Client: The target is a bacterial iron transporter: MTQTLDTLASGARGTISGYDGDPPMRLLEMGLVPGTPVEVVRLAPLGDPMDVRVRGFHLSVRKAEASRVVIEVAS

The starting antibody Fv is: VH: QVQLVQSGAEVKKPGSSVKVSCKASGGTFSKALIHWVRQAPGQGLEWMGEIYVIDGNIDYNQRFKGRVTITADESTSTAYMELSSLRSEDTAVYYCARAILLGDAYVMVIWGQGTLVTVSS VL: DIVMTQTPLSLSVTPGQPASISCRSSQSVLFFPDINYLHWYLQKPGQSPQLLIYEASNRFSGVPDRFSGSGSGTDFTLKISRVEAEDVGVYYCMQNLDVPHTFGQGTKLEIK

Backbone model:
Amino acid sequence: MTQTLDTLASGARGTISGYDGDPPMRLLEMGLVPGTPVEVVRLAPLGDPMDVRVRGFHLSVRKAEASRVVIEVAS
Amino acid sequence: QVQLVQSGAEVKKPGSSVKVSCKASGGTFSKALIHWVRQAPGQGLEWMGEIYVIDGNIDYNQRFKGRVTITADESTSTAYMELSSLRSEDTAVYYCARAILLGDAYVMVIWGQGTLVTVSS
Amino acid sequence: DIVMTQTPLSLSVTPGQPASISCRSSQSVLFFPDINYLHWYLQKPGQSPQLLIYEASNRFSGVPDRFSGSGSGTDFTLKISRVEAEDVGVYYCMQNLDVPHTFGQGTKLEIK
């Protein structure tokens, strides 16, 4: 099942399958490429930003960025 | 070839602040993930926080709530850790470390030499 | 916080003999699908820590093959097949699955 990262709830897991449009450069440079597993740790009160666990660190991701990250959701 | 060189030892009074610098040479600083880890005399390692220089994303160990500030200056390739409201139990060696992507995770690989901070009256 | 517990806290080993250090985490450090965010460091006397093993079982570049790591989830082991004098120091396991990242208490290895 594929969605964008901004649509995932706290505790959701998935693997990056690609980007919708031009990828944010900082995410690519941090190693967030297709095949990268991510987990949503928590959401701020209005769902922005998101705190995601990835590659051994936590990353704050704004909804505008997350909406471009295509995720294959894990069950 | 990649090196982290830290500022020299400091002696501080309780209630004051200390700012330790960590200058990077070699490698690309603008993409660095820099950690700060401390070690009290005769004790183990304690993670204090990390900064991803590319966008200033920072995580702190909440046990230091509001006392630790981590920053980076790309123009000088230098990361900083400032610890305020110092107490005697903050006496420790403070390390910076750069993480490298190994396998699926960034892992601390390159360490500075450590900076001894002594807090005494 | 994920608490990392090492046993033993101190080892005294005759050169040439094996050593084994256990690390247990209070929560699983396994990240899906199958990645353990557990690493081993050695701090030799008077030195900064150095990476030995990453992701439970992978030797870092330049680390002798007498060092090996194993385990998954909450239970991990570092083994040294034949201890040498240069192996003296304090060994730490460390997890970076969750913030704050945490280390074990350390295991001091000495030569008899």
């Amino acid at each position: 099942m594929t969605q964008t990262l901004d649509t995932l709830a706290s505790g959701a897991r998935g693997t990056i399958s690609g980007y919708d449009g031009d990828p944010p450069m900082r995410l690519l440079e941090m190693g967030l490429v297709p095949g990268t597993p991510v987990e949503v740790v928590r959401l701020a009160p209005l769902g922005d930003p998101m705190d995601v666990r990835v590659r051994g660190f936590h990353l704050s991701v704004r909804k505008a960025e997350a909406s471009r990250v295509v995720i294959e959701v894990a069950s | 070839q990649v090196q982290l060189v830290q500022s020299g030892a400091e002696v501080k009074k309780p209630g004051s602040s200390v700012k330790v610098s960590c200058k990077a040479s070699g490698g690309t600083f603008s993409k660095a993930l820099i950690h700060w880890v401390r070690q009290a005399p005769g004790q183990g390692l304690e993670w204090m926080g990390e900064i991803y220089v590319i966008d200033g994303n920072i995580d702190y160990n909440q046990r230091f709530k509001g006392r630790v500030t981590i920053t980076a200056d790309e123009s000088t390739s230098t990361a900083y850790m400032e610890l305020s409201s110092l107490r005697s139990e903050d006496t420790a060696v403070y390390y910076c470390a750069r993480a490298i992507l190994l396998g699926d995770a960034y892992v601390m690989v390159i360490w500075g030499q450590g900076t001894l901070v002594t807090v005494s009256s | 916080d994920i608490v990392m517990t090492q046993t033993p806290l101190s080892l005294s080993v005759t050169p040439g003999q094996p050593a084994s250090i256990s690390c247990r985490s209070s929560q699983s450090v396994l990240f899906f699908p199958d990645i353990n965010y557990l690493h081993w460091y050695l701090q030799k006397p008077g030195q900064s820590p150095q990476l030995l093993i990453y992701e439970a079982s992978n030797r870092f570049s330049g680390v002798p093959d007498r060092f090996s790591g194993s385990g998954s989830g909450t239970d991990f082991t570092l083994k040294i097949s034949r201890v040498e004098a240069e192996d003296v120091g304090v060994y730490y396991c460390m997890q970076n699955l969750d913030v704050p990242h945490t280390f074990g208490q350390g295991t001091k290895l000495e030569i008899k």

Consultant: All structures and effects discussed here come from a prediction model, so real binding may differ.

Client: Numbering each chain sequentially, with HC for heavy, LC for light and no prefix for the target, what does HC Y106L + LC Y37L do?

Consultant: HC Y106, in CDR-H3, lies against M30, R55 and F57 and hydrogen-bonds to the backbones of M30 and R55. LC Y37, in CDR-L1, touches R55 and G56. Predicted affinity decreases, and no reliable pose emerges. Leucine probably lacks the reach of these tyrosines.

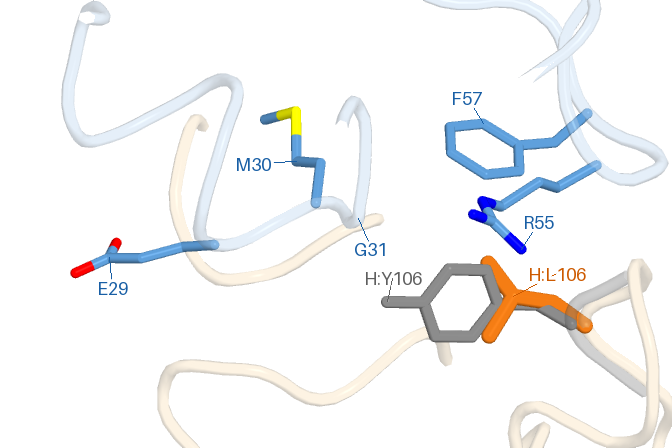
HC Y106L near M30, R55 and F57, with the old side chain gray, the new one orange and target residues blue. In every panel, a dashed line is a polar contact in that particular model; some don't hold up in repeat predictions, and the text doesn't count them.

Client: What about HC N57M + HC Y106W?

Consultant: HC N57, in CDR-H2, hydrogen-bonds to the H58 and S60 backbones and touches L59, while HC Y106 rests on M30, R55 and F57. Predicted affinity is lower. The pose is uncertain, but methionine cannot reproduce asparagine's hydrogen bonds, and tryptophan may be too bulky.

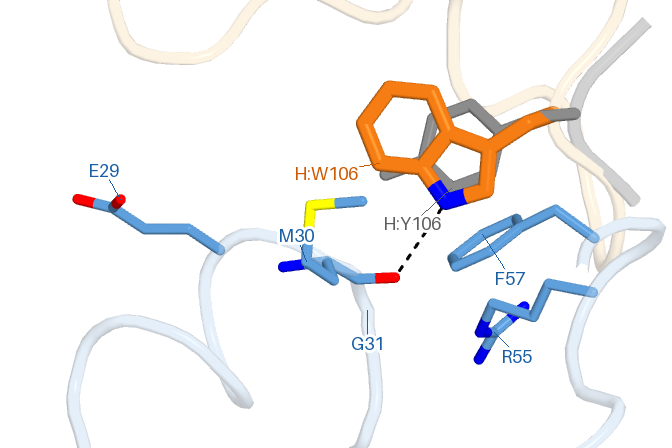
HC Y106W beside M30, R55 and F57.

Client: And HC A105Y + LC N96Q?

Consultant: HC A105, in CDR-H3, only grazes R55 and G56, and LC N96, in CDR-L3, sits against G56. Predicted affinity decreases, with no dependable placement. Both side chains grow, so they may crowd this target loop.

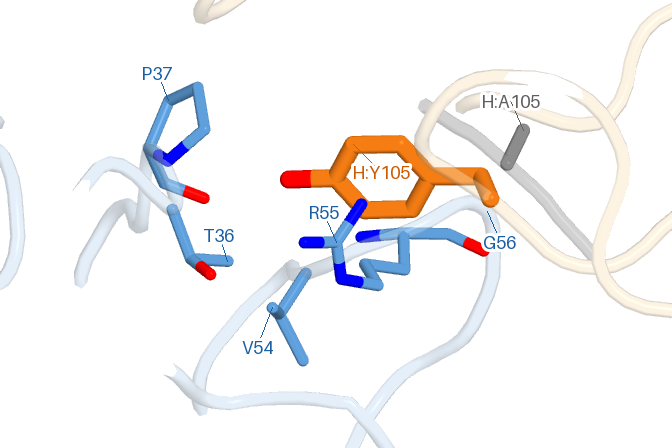
HC A105Y, overlaid on the incumbent's pose, near R55 and G56.

Client: How does HC Y52R + HC Y106Q fare?

Consultant: HC Y52, in CDR-H2, shares M30 and F57 with HC Y106. This design has lower predicted affinity, and its contacts are unclear. Charged or polar side chains plausibly cover that hydrophobic patch less well than two rings.

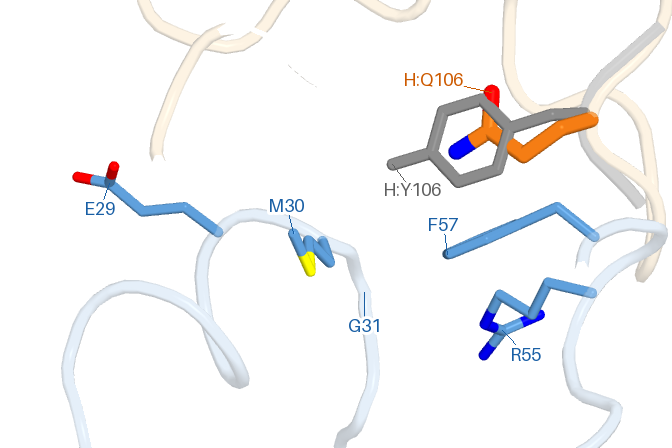
HC Y106Q, superimposed on the incumbent's pose, near M30, R55 and F57.

Client: What happens with HC Y52M + HC D104Y?

Consultant: HC Y52 covers M30 and F57, and HC D104, in CDR-H3, bonds to R55 through its own backbone. Predicted affinity decreases, so the start remains the incumbent. The geometry is unresolved, though losing a flat ring, or a negative charge near R55, could matter.

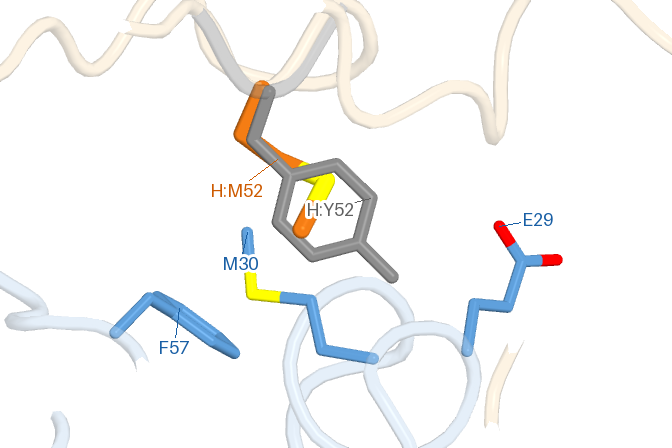
HC Y52M, placed on the incumbent's pose, beside E29, M30 and F57.

Client: And LC I35L + LC L97N?

Consultant: LC I35, in CDR-L1, brushes P37. LC L97, in CDR-L3, leans on R53 and bonds to it through its own backbone. Predicted affinity increases, and both replacements enter the incumbent. LC L35 now settles against P37, while LC N97 keeps the backbone bond without the packing. Leucine's branching may fit the proline better, or asparagine may suit the charged surroundings of R53.

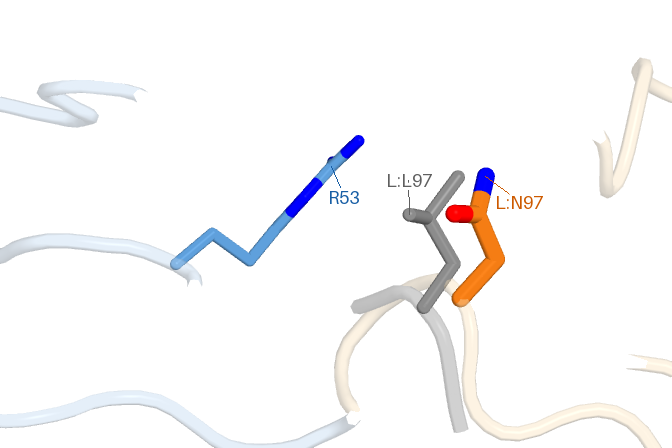
LC L97N next to R53.

Client: What does HC I54T + HC Y106L do?

Consultant: HC I54, in CDR-H2, contacts the helix residues R26, E29 and M30, and HC Y106 bridges M30 to R55 and F57. Predicted affinity decreases sharply, leaving no trustworthy pose. Shrinking both residues probably strips hydrophobic cover from M30.

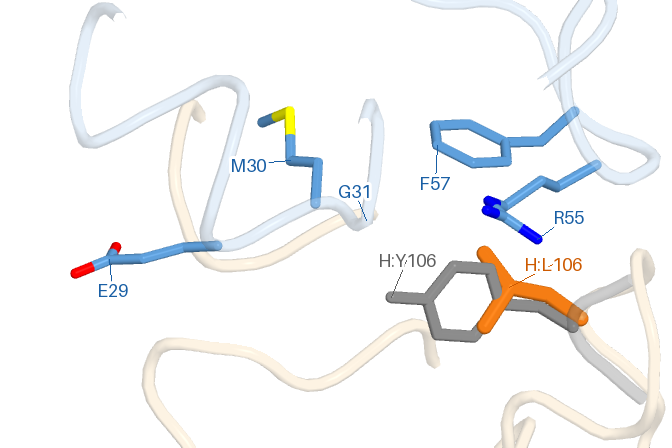
HC Y106L among M30, R55 and F57.

Client: How about HC Y52R + HC D59F?

Consultant: Both lie in CDR-H2, where HC Y52 meets M30 and F57 and HC D59 hardly reaches H58. Predicted affinity is lower. HC F59 gains contact with D51 and H58, but HC R52 retains only M30. Losing the ring against F57 may outweigh that gain.

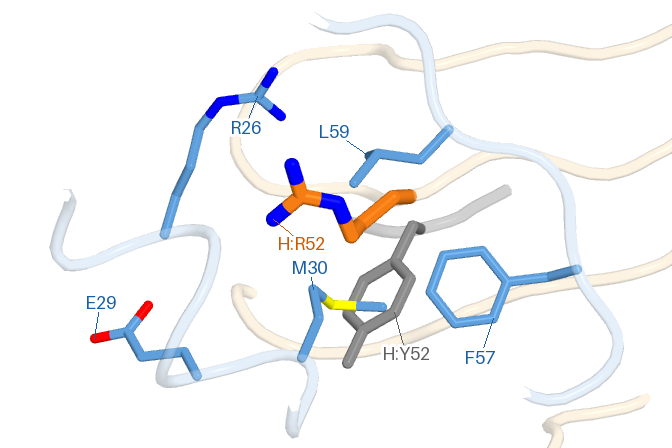
HC Y52R near R26, M30 and F57.

Client: And HC Y52F + LC H101Y?

Consultant: HC Y52 lies on M30 and F57, and LC H101, in CDR-L3, hydrogen-bonds to the G56 backbone. Predicted affinity is higher, making this the incumbent. Both new residues preserve those contacts. Elsewhere, HC K31 gains a salt bridge to E29, and LC N96 a bond to the G56 backbone. The hydrophobic patch may need only the ring at HC 52, though either replacement could supply the gain.

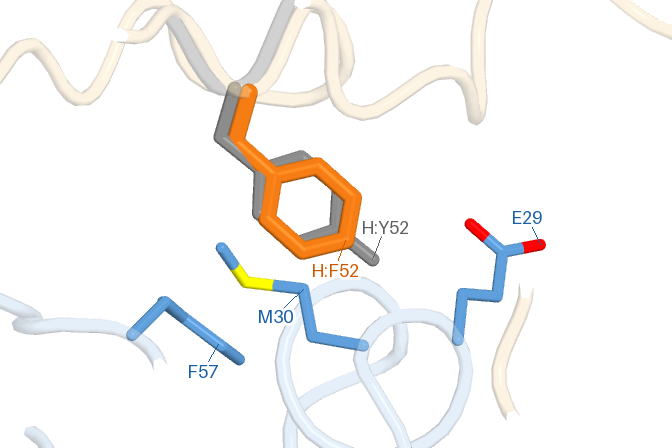
HC Y52F beside E29, M30 and F57.

Client: What follows from HC Y106I + LC F32D?

Consultant: HC Y106 spans M30, R55 and F57, while LC F32, in CDR-L1, covers the strand residues R13, G14, P37 and V38. Predicted affinity is much lower, and the arrangement is uncertain. Aspartate likely makes a poor partner for proline and valine, and isoleucine offers neither ring nor hydroxyl.

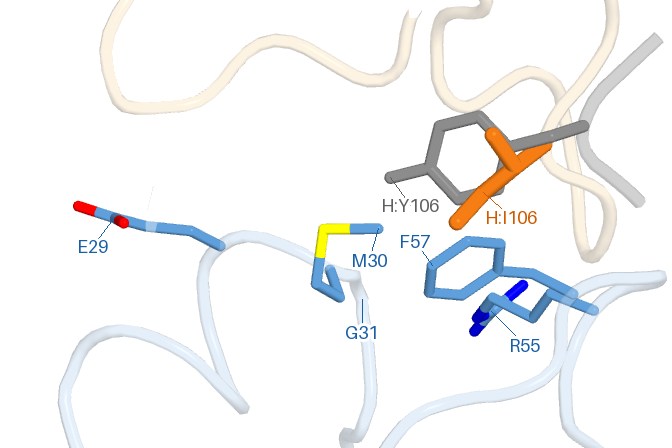
HC Y106I near M30, R55 and F57.

Client: And HC E50I + LC Y37A?

Consultant: HC E50, in CDR-H2, skims F57 and H58, and LC Y37 presses on R55 and G56. There is a large decrease in predicted affinity. Neither new residue holds a steady target contact. LC F31 picks up V54, but HC N57 loses L59 and its S60 bond, and LC N96 loses its G56 bond. The original residues may help position their neighbors.

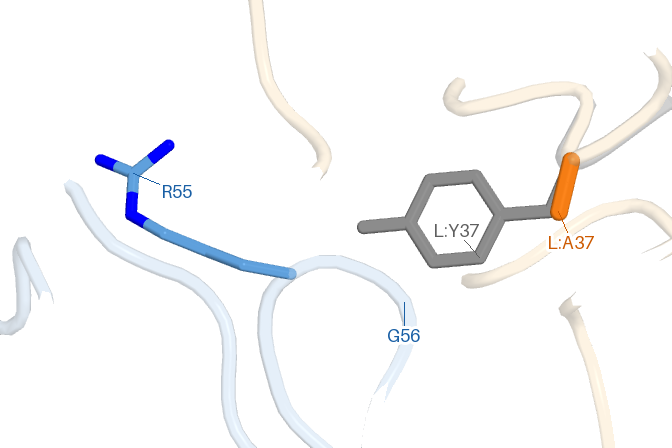
LC Y37A beside R55 and G56.

Client: What about HC L33W + LC N97W?

Consultant: HC L33, in CDR-H1, touches F57, and in this incumbent LC N97 bonds to R53 through both backbone and side chain. Predicted affinity decreases greatly. No pose is reliable, but two tryptophans may simply exceed the available room.

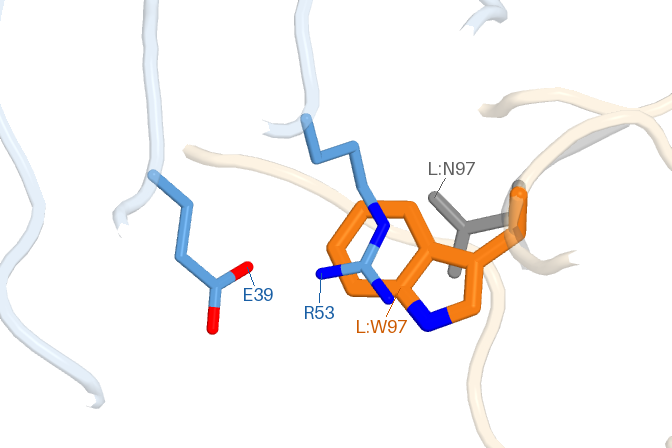
LC N97W near E39 and R53.

Client: How does HC K31I + LC F32Q compare?

Consultant: HC K31, in CDR-H1, forms a salt bridge with E29, and LC F32 lies across R13, G14, P37 and V38. Predicted affinity is far lower. HC I31 touches E29 without the charge pairing, and LC Q32 reaches only P37. New polar links, from HC D104 and LC Y37 to R55 and from the LC F31 backbone to R13, apparently cannot compensate.

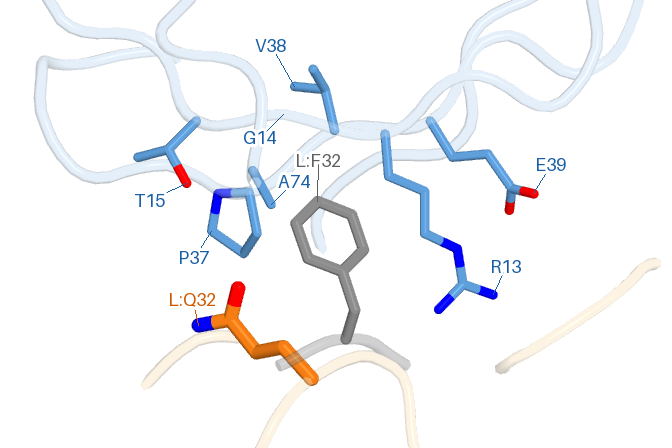
LC F32Q among R13, G14, P37 and V38.

Client: And HC K31N + HC Y106E?

Consultant: HC K31 pairs with E29, and HC Y106 sits on M30, R55 and F57. Predicted affinity decreases steeply, with no clear binding geometry. Besides sacrificing the ring, this removes a positive charge and adds a negative one near E29, which may cause repulsion.

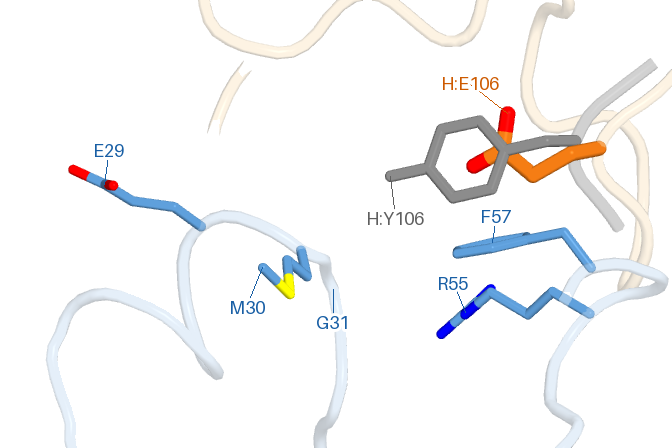
HC Y106E near E29, M30, R55 and F57.

Client: What does HC D104E + LC V99Y give?

Consultant: The HC D104 backbone bonds to R55, and LC V99, in CDR-L3, touches H58. The result is lower predicted affinity. Both contacts persist, while HC E104 adds a salt bridge to R55 and LC Y99 a bond to the H58 backbone. However, HC L33, HC D55 and HC N57 lose their packing against F57, R26 and L59, respectively. The larger side chains may nudge the heavy chain out of place.

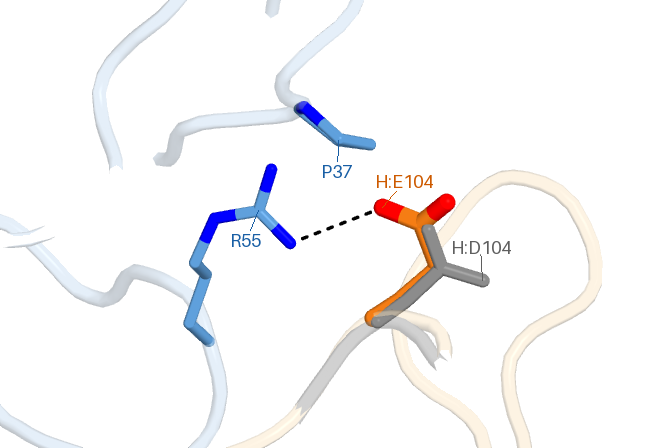
HC D104E beside P37 and R55.

Client: And HC Y106D + LC N96V?

Consultant: HC Y106 covers M30, R55 and F57, while LC N96 touches G56 and bonds to its backbone. Predicted affinity is much lower, and the new contacts cannot be assigned. Aspartate is probably too short and polar for the patch, and valine's side chain cannot hydrogen-bond.

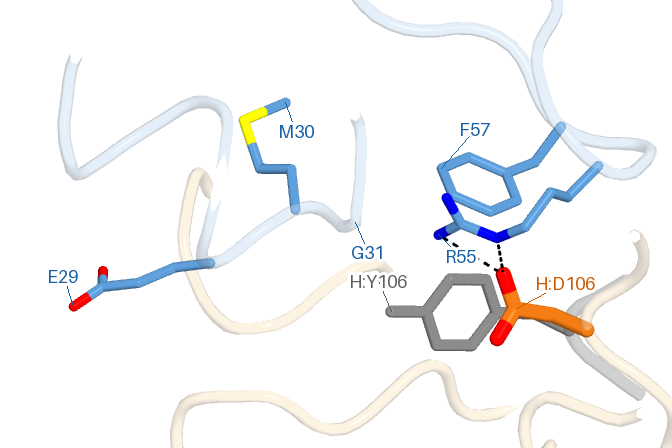
HC Y106D near M30, R55 and F57.

Client: What about LC V99I + LC Y101H?

Consultant: LC V99 meets H58, and LC Y101, which here reverts to histidine, bonds to the G56 backbone. Predicted affinity increases, and both replacements are kept. The new residues hold the same contacts, while HC L33 loses F57 and LC N96 loses its G56 bond. Isoleucine may fill the space beside H58 better, but the contacts do not explain the gain.

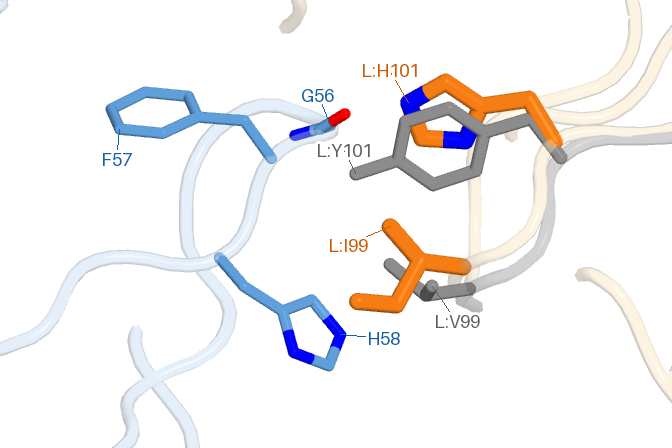
LC V99I + LC Y101H beside G56, F57 and H58.

Client: Which design ranks highest overall?

Consultant: This incumbent, which differs from the start by HC Y52F + LC I35L + LC L97N + LC V99I. Its predicted affinity is far higher than the start's, with moderate confidence in the modelled interface.

Its sequence is: VH: QVQLVQSGAEVKKPGSSVKVSCKASGGTFSKALIHWVRQAPGQGLEWMGEIFVIDGNIDYNQRFKGRVTITADESTSTAYMELSSLRSEDTAVYYCARAILLGDAYVMVIWGQGTLVTVSS VL: DIVMTQTPLSLSVTPGQPASISCRSSQSVLFFPDLNYLHWYLQKPGQSPQLLIYEASNRFSGVPDRFSGSGSGTDFTLKISRVEAEDVGVYYCMQNNDIPHTFGQGTKLEIK

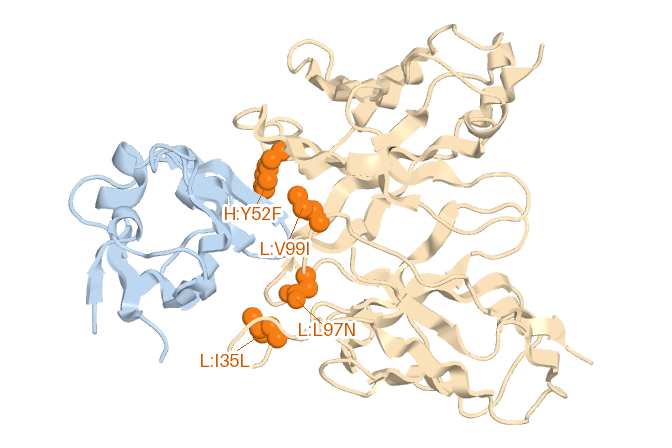
The final complex, with the target pale blue, the binder pale orange and side chains that differ from the start as orange spheres.

Client: So what does this target want from a binder?

Consultant: The predictions favor aromatic cover over M30 and F57, from tyrosine at HC 106 and phenylalanine at HC 52, with HC I54 on the helix and HC D55 paired with R26. They also favor rings at LC 31 and LC 32 over P37 and V38, and at LC 37 against R55 and G56. Around these, HC N57 and LC H101 bond to the target's backbone, and medium-sized side chains fit: leucine at LC 35, asparagine at LC 97 and isoleucine at LC 99.

Replacements come in pairs, so individual preferences are inferred. Still, every design that replaces HC Y106 has lower predicted affinity. The predictions also argue against removing the ring at HC 52, LC 32 or LC 37, and against putting bulky residues where smaller ones already fit, even when that adds a local contact.